# Mutating an antibody Fv against the UPF0342 protein CN497_20185

The target, UPF0342 protein CN497_20185 from Bacillaceae: MDVNLYNMTHDFERVLRRSNEFKSLKNIYREVNADPETKKLFNKFHNLQIELQNKQMTGQKIMRDEIEEVQKIGEVVQKNEIIVRLTEAEQRMNILIMELSKIITKPLQELYGKFEER

The starting binder, an antibody Fv: VH: EVQLVQSGAEVKKPGESLKISCKGSGYKSRLYYIGWVRQMPGKGLEWMGDILPSSNIPTYSEKFKVQVTISADKSISTAYLQWSSLKASDTAMYYCARALLFIFGGPSKAFQYWGQGTLVTVSS VL: DIVMTQTPLSLSVTPGQPASISCRSSQSLQESNQPANLHWYLQKPGQSPQLLIYKVSIRASGVPDRFSGSGSGTDFTLKISRVEAEDVGVYYCSQDKNFIVTFGQGTKVEIK

Computed backbone of the complex, before any changes:
Amino acid sequence: MDVNLYNMTHDFERVLRRSNEFKSLKNIYREVNADPETKKLFNKFHNLQIELQNKQMTGQKIMRDEIEEVQKIGEVVQKNEIIVRLTEAEQRMNILIMELSKIITKPLQELYGKFEER
Amino acid sequence: EVQLVQSGAEVKKPGESLKISCKGSGYKSRLYYIGWVRQMPGKGLEWMGDILPSSNIPTYSEKFKVQVTISADKSISTAYLQWSSLKASDTAMYYCARALLFIFGGPSKAFQYWGQGTLVTVSS
Amino acid sequence: DIVMTQTPLSLSVTPGQPASISCRSSQSLQESNQPANLHWYLQKPGQSPQLLIYKVSIRASGVPDRFSGSGSGTDFTLKISRVEAEDVGVYYCSQDKNFIVTFGQGTKVEIK
């Protein structure tokens, strides 16, 4: 049977959507959206981070008081149990994606690693 | 207020086992990496690996992954670095460090807090 | 693994003069939607390393504004606008693309 990388990639997407890591993340996002105080806090933190990321990418100066504000809100965020569980679920998903990426890229790293590392 | 306190200096012989510790304190975040960094005498810094204590899943440098075990006990905020059989070439300073989280653009391993170091001397 | 190469490896500076340290990666550290995970540390004599700059250009808490970082792709620079006696030590860059950390070999900064 011929192997089609795009067909296998679509099968992988379907399996990923059914994974425990993705289901957990999806359910916790529902919890965030269902609690108005948590949703408001999450959105405020997220919007501040995006604002500062955009400033850095466009070369704009990020002022110390802006960094301090993000740190202060981060301290409040870490005390919200729903947001903490969301962050832990995101970390588990990120680790999974990193591990899968290592597998996908392994043939290239093996080929090129022979020339870089002795 | 975050502090990392490492176990004391060790003098060992080749072939012996060793487990050193890194105890953290401070309640800024539960979401962090604890990494281990080797510095051989007169040499630079080498990342050996790190661990997410919440998941207890380590990531290793390829160089070190069969030489050491990294683990954590989150109930006492402690990470460990362990050898089953020390070699003379393991003589070095070993630092633990805690990476910053919740910084721009996603996860990062910027080590903001460092332990005082544990000197391990392995000689016959 | 991504190799980080620092230049110079040693630098003697007259107090009050600027210093510049280069860090070059064997692969691009650029990400599509975020700054590079490129960081700078100082290890003063007899001390643990300390974070100076993270994410290319953001100063860590307590770091004087005479320290600045810049760069993109494979080329990154740490600048000290006016070197002081307390800046003596070994400077390291690091990267953590793909969750694997590598350090540069270090740049020793001394006062003339």
């Amino acid at each position: 049977m011929d192997v089609n990388l795009y067909n296998m990639t679509h099968d992988f997407e379907r399996v990923l959507r059914r994974s425990n890591e993705f289901k957990s993340l999806k359910n916790i996002y529902r919890e965030v959206n269902a609690d108005p105080e948590t949703k408001k806090l999450f959105n405020k933190f997220h919007n501040l981070q995006i604002e500062l990321q955009n400033k850095q990418m466009t070369g704009q100066k990020i002022m110390r008081d802006e960094i301090e504000e993000v740190q202060k809100i981060g301290e409040v965020v870490q005390k919200n149990e729903i947001i903490v569980r969301l962050t832990e679920a995101e970390q588990r998903m990120n680790i999974l994606i990193m591990e899968l990426s290592k597998i996908i890229t392994k043939p290239l790293q093996e080929l090129y690693g022979k020339f870089e590392e002795r | 207020e975050v502090q990392l306190v490492q176990s004391g200096a060790e003098v060992k012989k080749p072939g012996e086992s060793l487990k050193i510790s890194c105890k953290g304190s401070g309640y800024k975040s539960r979401l962090y990496y604890i990494g281990w960094v080797r510095q051989m005498p007169g040499k630079g810094l080498e990342w050996m690996g790190d661990i997410l204590p919440s998941s207890n899943i380590p990531t290793y440098s390829e160089k070190f992954k069969v030489q050491v075990t990294i683990s954590a006990d989150k109930s006492i905020s402690t990470a460990y670095l362990q050898w089953s059989s020390l070699k003379a070439s393991d003589t070095a300073m070993y630092y633990c460090a805690r990476a910053l989280l919740f910084i721009f653009g996603g996860p990062s391993k910027a080590f903001q807090y460092w332990g005082q170091g544990t000197l391990v001397t392995v000689s016959s | 693994d991504i190799v980080m190469t620092q230049t110079p490896l040693s630098l003697s500076v007259t107090p009050g003069q600027p210093a510049s340290i280069s860090c070059r990666s064997s692969q691009s550290l650029q990400e599509s939607n975020q700054p590079a995970n490129l960081h700078w540390y100082l290890q003063k004599p007899g001390q643990s390393p300390q974070l100076l700059i993270y994410k290319v250009s953001i100063r860590a808490s307590g770091v004087p504004d005479r320290f600045s970082g810049s760069g993109s792709g494979t080329d990154f620079t740490l600048k000290i606008s006016r070197v002081e006696a307390e800046d003596v030590g070994v400077y390291y860059c690091s990267q953590d693309k793909n969750f694997i950390v590598t350090f540069g070999q270090g740049t020793k900064v001394e006062i003339k």

The site is almost entirely helical. Heavy-chain Phe102 rests against target Phe45 and Thr87, and heavy-chain Phe104 against target Leu52 and Ile62. Several light-chain residues gather around target Gln56, while light-chain Phe99 meets target Met98.

Numbering is sequential along each chain. All structures and binding outcomes here are computed predictions, not measurements. Each trial is compared with the reference, the best design so far.

## Trial 1: light-chain Asn33→Gly

Asn33 in CDR-L1 only grazes target Gln53. Once it becomes glycine, the binder is predicted to grip about as tightly as the reference, which stays unchanged. The glycine backbone hydrogen-bonds to Gln53, but light-chain Arg59 now lies near target Arg64, and the like charges may offset that gain.

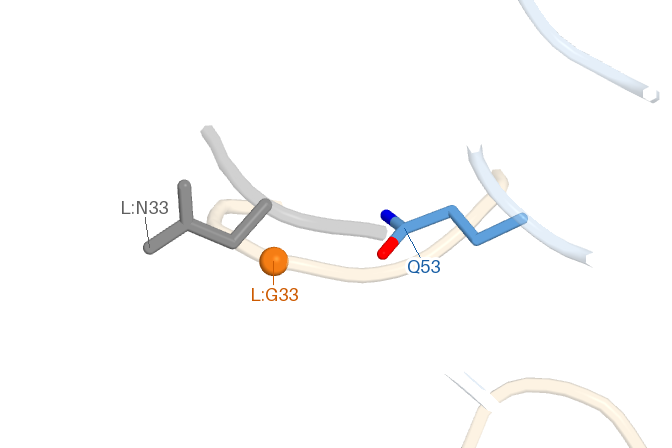
Light-chain Asn33→Gly beside target Gln53, with the old binder laid onto the new pose, the old side chain gray, the new residue orange and the target blue. Dashes in these pictures mark polar contacts in a single prediction; the text follows the consensus of the predictions, so the two can differ.

## Trial 2: heavy-chain Leu52→Asn

This CDR-H2 leucine brushes target Gln91. The predicted effect of asparagine on binding is negative. No reliable pose emerges, so contacts cannot explain the loss.

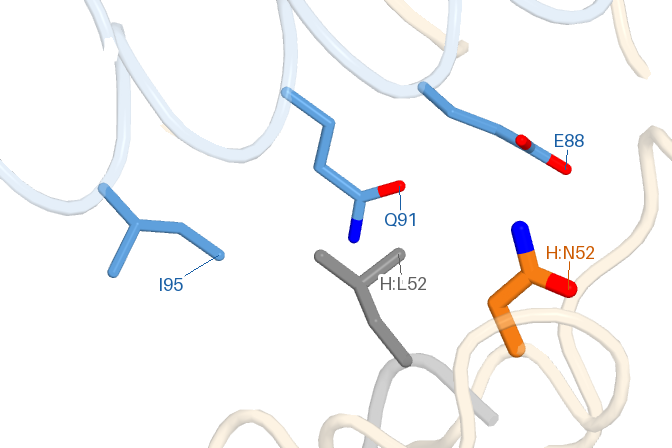
Heavy-chain Leu52→Asn with target Glu88, Gln91 and Ile95.

## Trial 3: heavy-chain Leu52→Tyr

The same leucine, at the edge of target Gln91, now gives way to a hydroxyl-bearing ring. With tyrosine in place, the modelled binder underperforms the reference. Its pose is uncertain, but both replacements add a polar group, which this position may tolerate poorly.

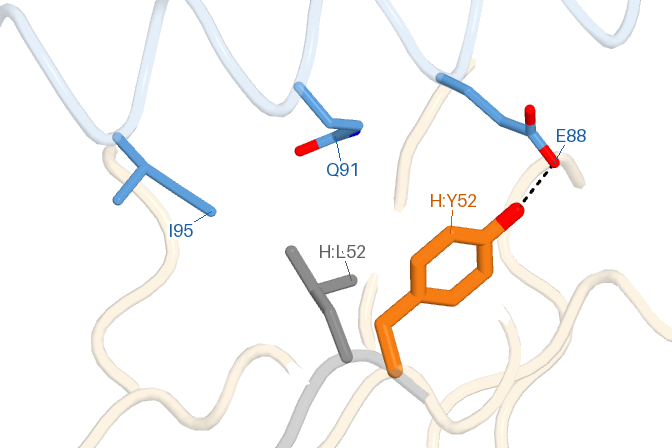
Heavy-chain Leu52→Tyr with target Glu88, Gln91 and Ile95.

## Trial 4: heavy-chain Phe104→Asn

Phe104 in CDR-H3 lies against target Leu52 and Ile62. With asparagine, predicted binding deteriorates. There is no dependable pose, though a small amide is probably a poor substitute for a ring against these aliphatic side chains.

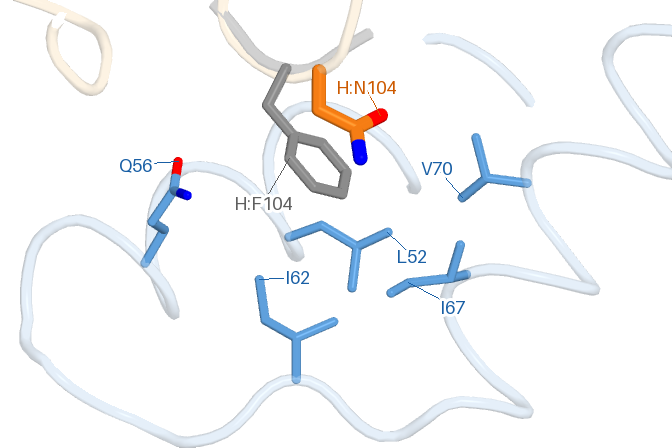
Heavy-chain Phe104→Asn, laid onto the earlier pose, with target Leu52, Ile62 and Ile67.

## Trial 5: light-chain Gln34→Gly

Gln34 in CDR-L1 makes marginal contact with target Gln53. After the mutation, the binder is expected to hold about as tightly as the reference, still the starting design. The glycine backbone hydrogen-bonds to Gln53, and packing shifts elsewhere: heavy-chain Phe104, for example, trades target Leu52 for Phe42. Gains and losses seem to cancel.

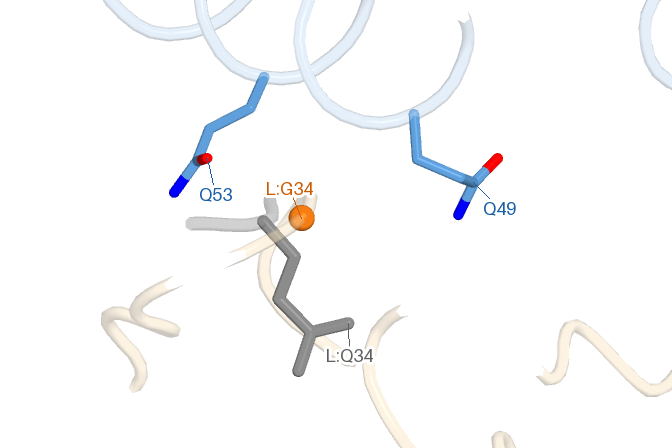
Light-chain Gln34→Gly near target Gln49 and Gln53, with the old binder laid onto the new pose.

## Trial 6: heavy-chain Leu52→Phe / light-chain Asn98→Leu

Heavy-chain Leu52 just reaches target Gln91, and light-chain Asn98 in CDR-L3 skims target Met98. The pair's predicted effect on binding is strongly positive, and this design becomes the reference.

Phe52 packs against target Glu88 and Gln91, while Leu98 only brushes target Met98 and Ser101. Elsewhere, heavy-chain Ile57 meets target Ile95, and heavy-chain Ile103 gains a backbone hydrogen bond to target Gln49. A nonpolar ring can cover the methylene groups of polar side chains, which may help here, but neither mutation can be credited alone.

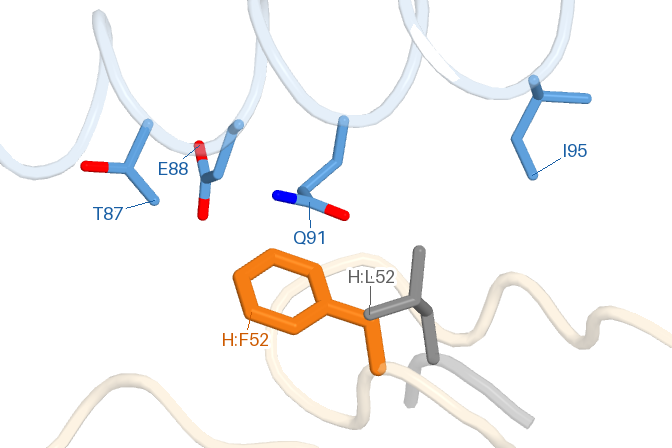
Heavy-chain Leu52→Phe with target Thr87, Glu88, Gln91 and Ile95.

## Trial 7: heavy-chain Ser29→Tyr

Ser29 in CDR-H1 hydrogen-bonds to target Gln78. With tyrosine in place, the binder is predicted to fall far short of the reference. It cannot be placed reliably, and one possibility is that the ring is too bulky for this part of the loop.

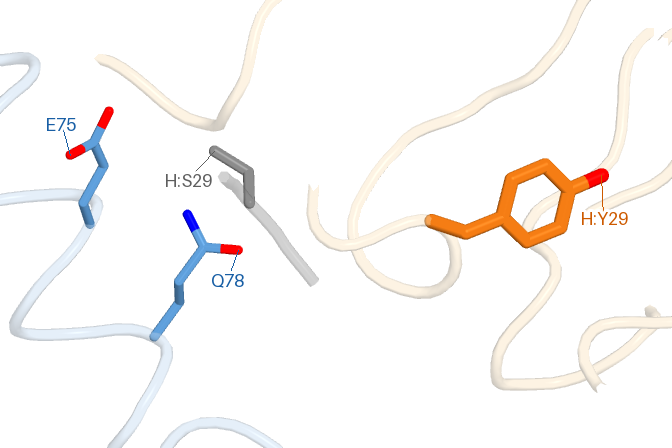
Heavy-chain Ser29→Tyr, laid onto the earlier pose, with target Glu75 and Gln78.

## Trial 8: heavy-chain Leu101→Ile / Phe104→His

In CDR-H3, Leu101 grazes target Thr87, while Phe104 sits among target Leu52, Gln53, Gln56, Ile62 and Ile67. With both mutations, computed binding deteriorates sharply, and the pose is unresolved. The smaller, more polar histidine may fill this partly hydrophobic patch poorly, although the branching of isoleucine could also disturb the loop.

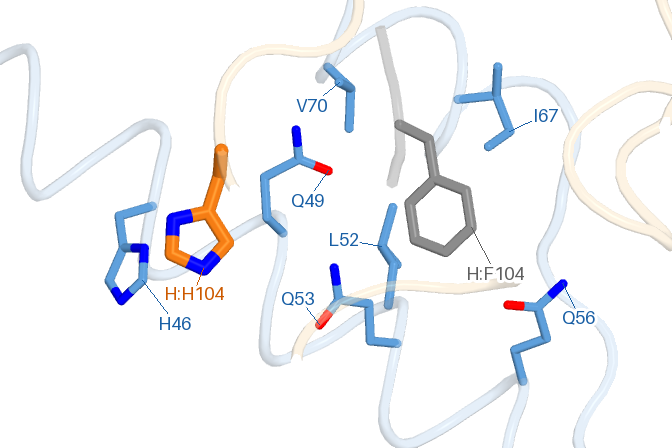
Heavy-chain Phe104→His, laid onto the earlier pose, with target Leu52, Gln53, Gln56 and Ile67.

## Trial 9: heavy-chain Phe104→Tyr

This mutation adds a hydroxyl to the ring lying among those same aliphatic residues and glutamines. Once it is made, the binder is predicted to grip far more tightly, and it becomes the reference.

Tyr104 keeps the packing against target Leu52, Gln53, Ile62 and Ile67, reaches Val70, and hydrogen-bonds to Gln56. Nearby, heavy-chain Gly106 gains a backbone hydrogen bond to target Gln49. Tyrosine seems to suit this mixed surface, offering a full ring to the hydrocarbon and a polar tip to the amide.

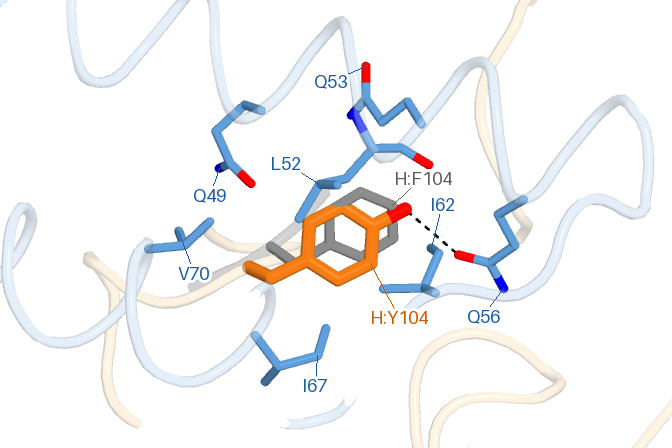
Heavy-chain Phe104→Tyr with target Leu52, Gln53, Gln56, Ile62, Ile67 and Val70.

## Trial 10: light-chain Ile58→His

Ile58 in CDR-L2 leans on target Gln56 and Ile67. The modelled effect of histidine on binding is strongly negative. No trustworthy pose results, but a flat polar ring plausibly fails to reproduce the packing between two isoleucines.

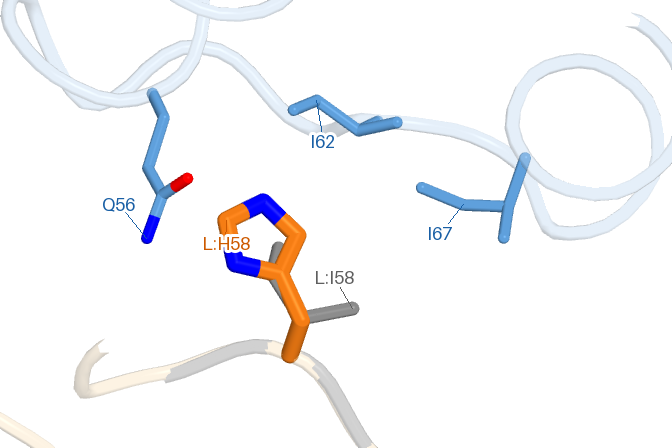
Light-chain Ile58→His, laid onto the earlier pose, with target Gln56, Ile62 and Ile67.

## Trial 11: heavy-chain Arg30→Tyr / light-chain Ile58→Pro

Arg30 in CDR-H1 forms a salt bridge with target Glu81 and hydrogen bonds with target Gln78 and the Lys79 backbone. Light-chain Ile58 contacts target Gln56 and Ile67. With both replaced, the binder is predicted to underperform the reference by a wide margin. The pose is uncertain. Tyrosine cannot form the salt bridge and proline constrains the backbone, so either or both may be responsible.

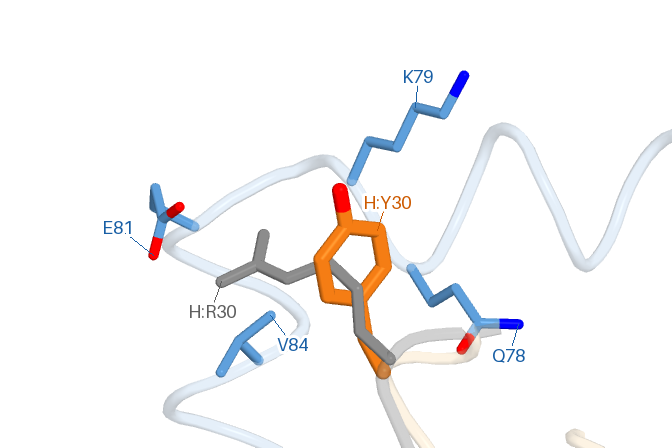
Heavy-chain Arg30→Tyr, laid onto the earlier pose, with target Gln78, Lys79, Glu81 and Val84.

## Trial 12: heavy-chain Ser29→Asp / light-chain Gln34→Asp

In the current reference, Ser29 only skims target Gln78, and Gln34 brushes target Gln53 and Met57. With two aspartates, predicted binding holds steady, and neither is kept. Asp29 hydrogen-bonds to Gln78 and Asp34 to Gln53, but Asp29 also sits near target Glu75. Repulsion between these acids may cancel the benefit.

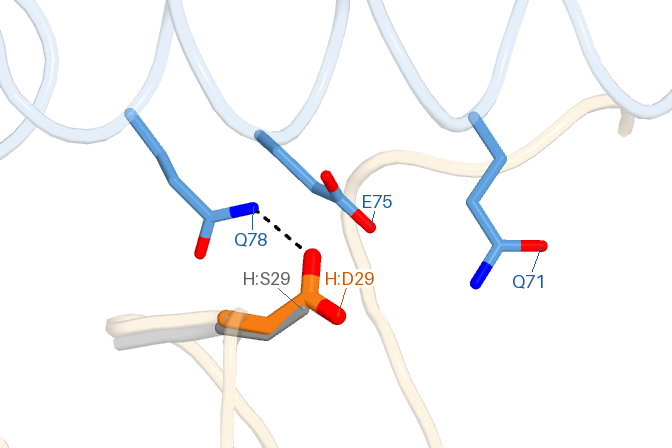
Heavy-chain Ser29→Asp with target Gln71, Glu75 and Gln78.

## Trial 13: light-chain Ser61→Arg

Ser61 in CDR-L2 lies just within reach of target Arg64. Once it becomes arginine, the expected grip is about the same, and the reference stands. The new side chain also scarcely meets Arg64, suggesting a peripheral position.

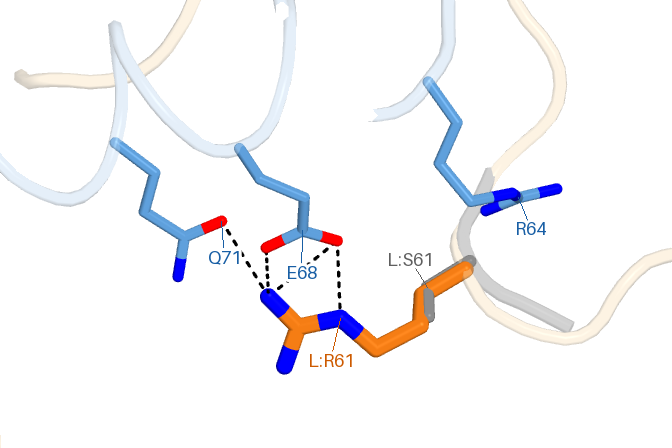
Light-chain Ser61→Arg with target Arg64, Glu68 and Gln71.

## Trial 14: heavy-chain Thr59→Val

Thr59 in CDR-H2 rests on target Met98. The predicted effect of valine on binding is neutral, so threonine stays. Valine keeps that contact and adds target Ile95. The two side chains have nearly the same shape, which may matter more here than the hydroxyl.

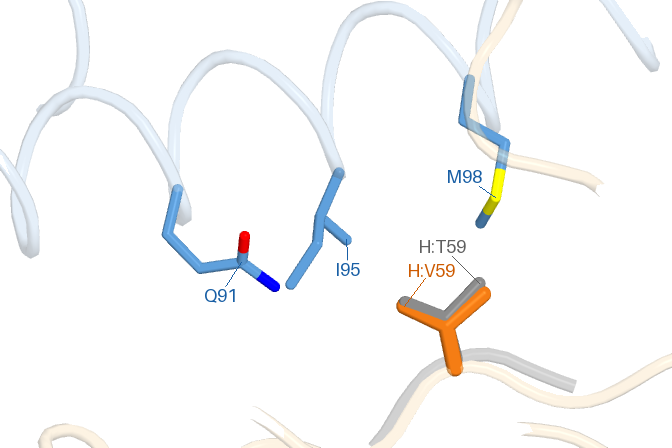
Heavy-chain Thr59→Val with target Gln91, Ile95 and Met98.

## Trial 15: heavy-chain Ile103→Pro / light-chain Ser61→His

Ile103 in CDR-H3 packs against target Gln71 and makes a backbone hydrogen bond to target Gln49, while Ser61 grazes target Arg64. With both mutations in place, the modelled binder falls far behind the reference and has no well-defined pose. Proline lacks a backbone NH and could reshape the loop, but a contribution from histidine cannot be excluded.

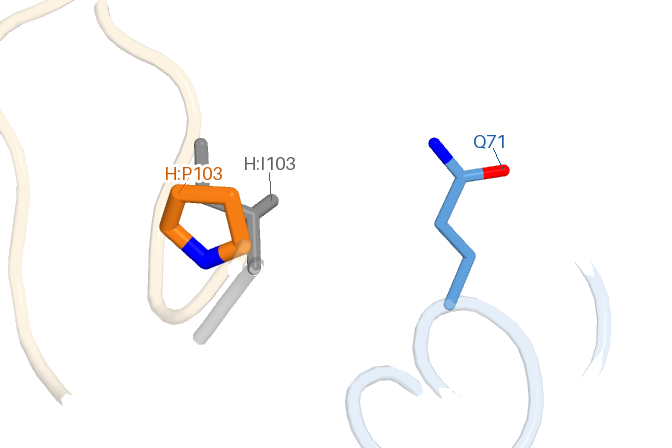
Heavy-chain Ile103→Pro with target Gln71.

## Trial 16: heavy-chain Phe52→Leu / Tyr104→Leu

Phe52 covers target Thr87, Glu88 and Gln91, and Tyr104 fills the patch around target Ile62 while bonding to Gln56. With leucine at both positions, predicted binding deteriorates greatly. No firm pose is available. Losing two broad rings and a hydroxyl probably costs both packing and hydrogen bonding, though each mutation's share is unknown.

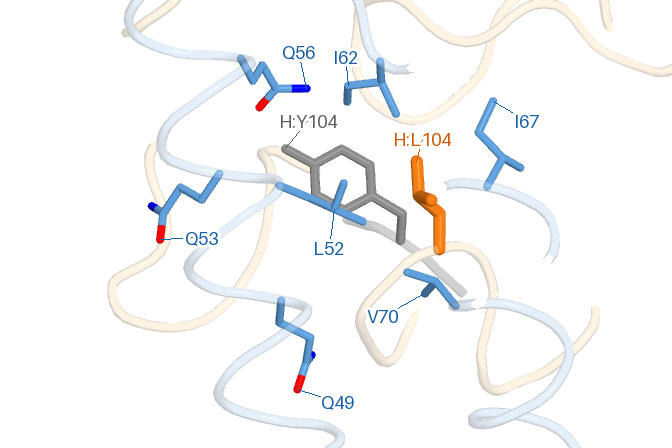
Heavy-chain Tyr104→Leu with target Leu52, Gln56, Ile62, Ile67 and Val70.

## Trial 17: heavy-chain Ser29→Tyr

This mutation is now made in the reference carrying Tyr104, where Ser29 only lightly touches target Gln78. Once it is in, the binder is predicted to grip far more loosely. Tyr29 finds no stable target contact. Heavy-chain Lys28 and Thr59 lose their packing against target Glu75 and Met98, respectively, and heavy-chain Arg30 loses its bond to the target Lys79 backbone. Since aspartate is tolerated here in a paired mutation, bulk is the likelier problem.

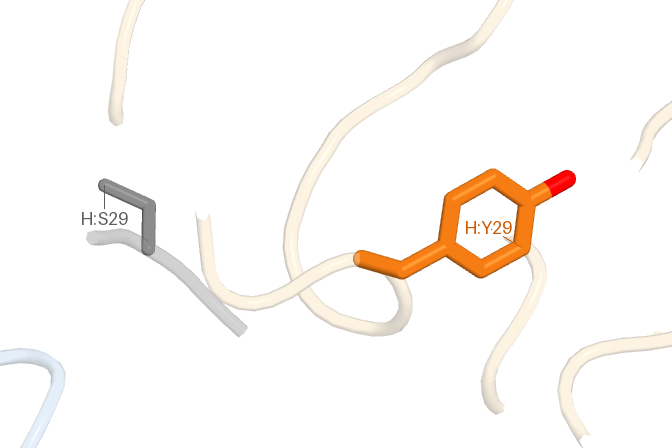
Heavy-chain Ser29→Tyr, with the old binder laid onto the new pose and no target residue near enough to draw.

## What this target wants from a binder

The best design comes from trial 9 and carries heavy-chain Leu52→Phe / Phe104→Tyr and light-chain Asn98→Leu. It is predicted to bind far better than the start.

Its sequence: VH: EVQLVQSGAEVKKPGESLKISCKGSGYKSRLYYIGWVRQMPGKGLEWMGDIFPSSNIPTYSEKFKVQVTISADKSISTAYLQWSSLKASDTAMYYCARALLFIYGGPSKAFQYWGQGTLVTVSS VL: DIVMTQTPLSLSVTPGQPASISCRSSQSLQESNQPANLHWYLQKPGQSPQLLIYKVSIRASGVPDRFSGSGSGTDFTLKISRVEAEDVGVYYCSQDKLFIVTFGQGTKVEIK

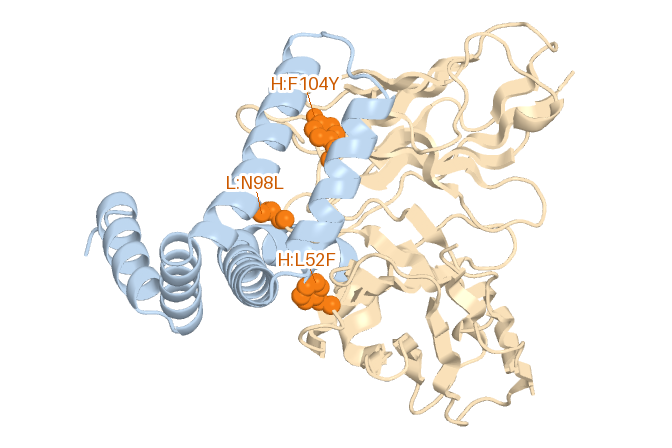
The final complex, with the target pale blue, the binder pale orange and the side chains that differ from the start as orange spheres.

The predictions favor an aromatic CDR-H3. The clearest preference is for tyrosine at heavy-chain 104, where it covers aliphatic residues and hydrogen-bonds to target Gln56. Heavy-chain Phe102 packs around target Phe45, Val77 and Ile83, and the loop's backbone bonds to target Gln49.

Around this core, they favor nonpolar packing: heavy-chain Phe52 against target Glu88 and Gln91, and light-chain Ile58 against target Ile67. The gain with Phe52 is seen only alongside light-chain Leu98. Light-chain Phe99 against target Met98 and the salt bridge from heavy-chain Arg30 to target Glu81 also support the modelled interface, though neither is tested alone.

The predictions argue against asparagine or tyrosine at heavy-chain 52, asparagine at heavy-chain 104, a bulky ring at heavy-chain 29 and histidine at light-chain 58. Proline at heavy-chain 103 or light-chain 58 is suspect, on the evidence of paired mutations only. Extra hydrogen bonds from CDR-L1 to target Gln53 bring no clear predicted gain.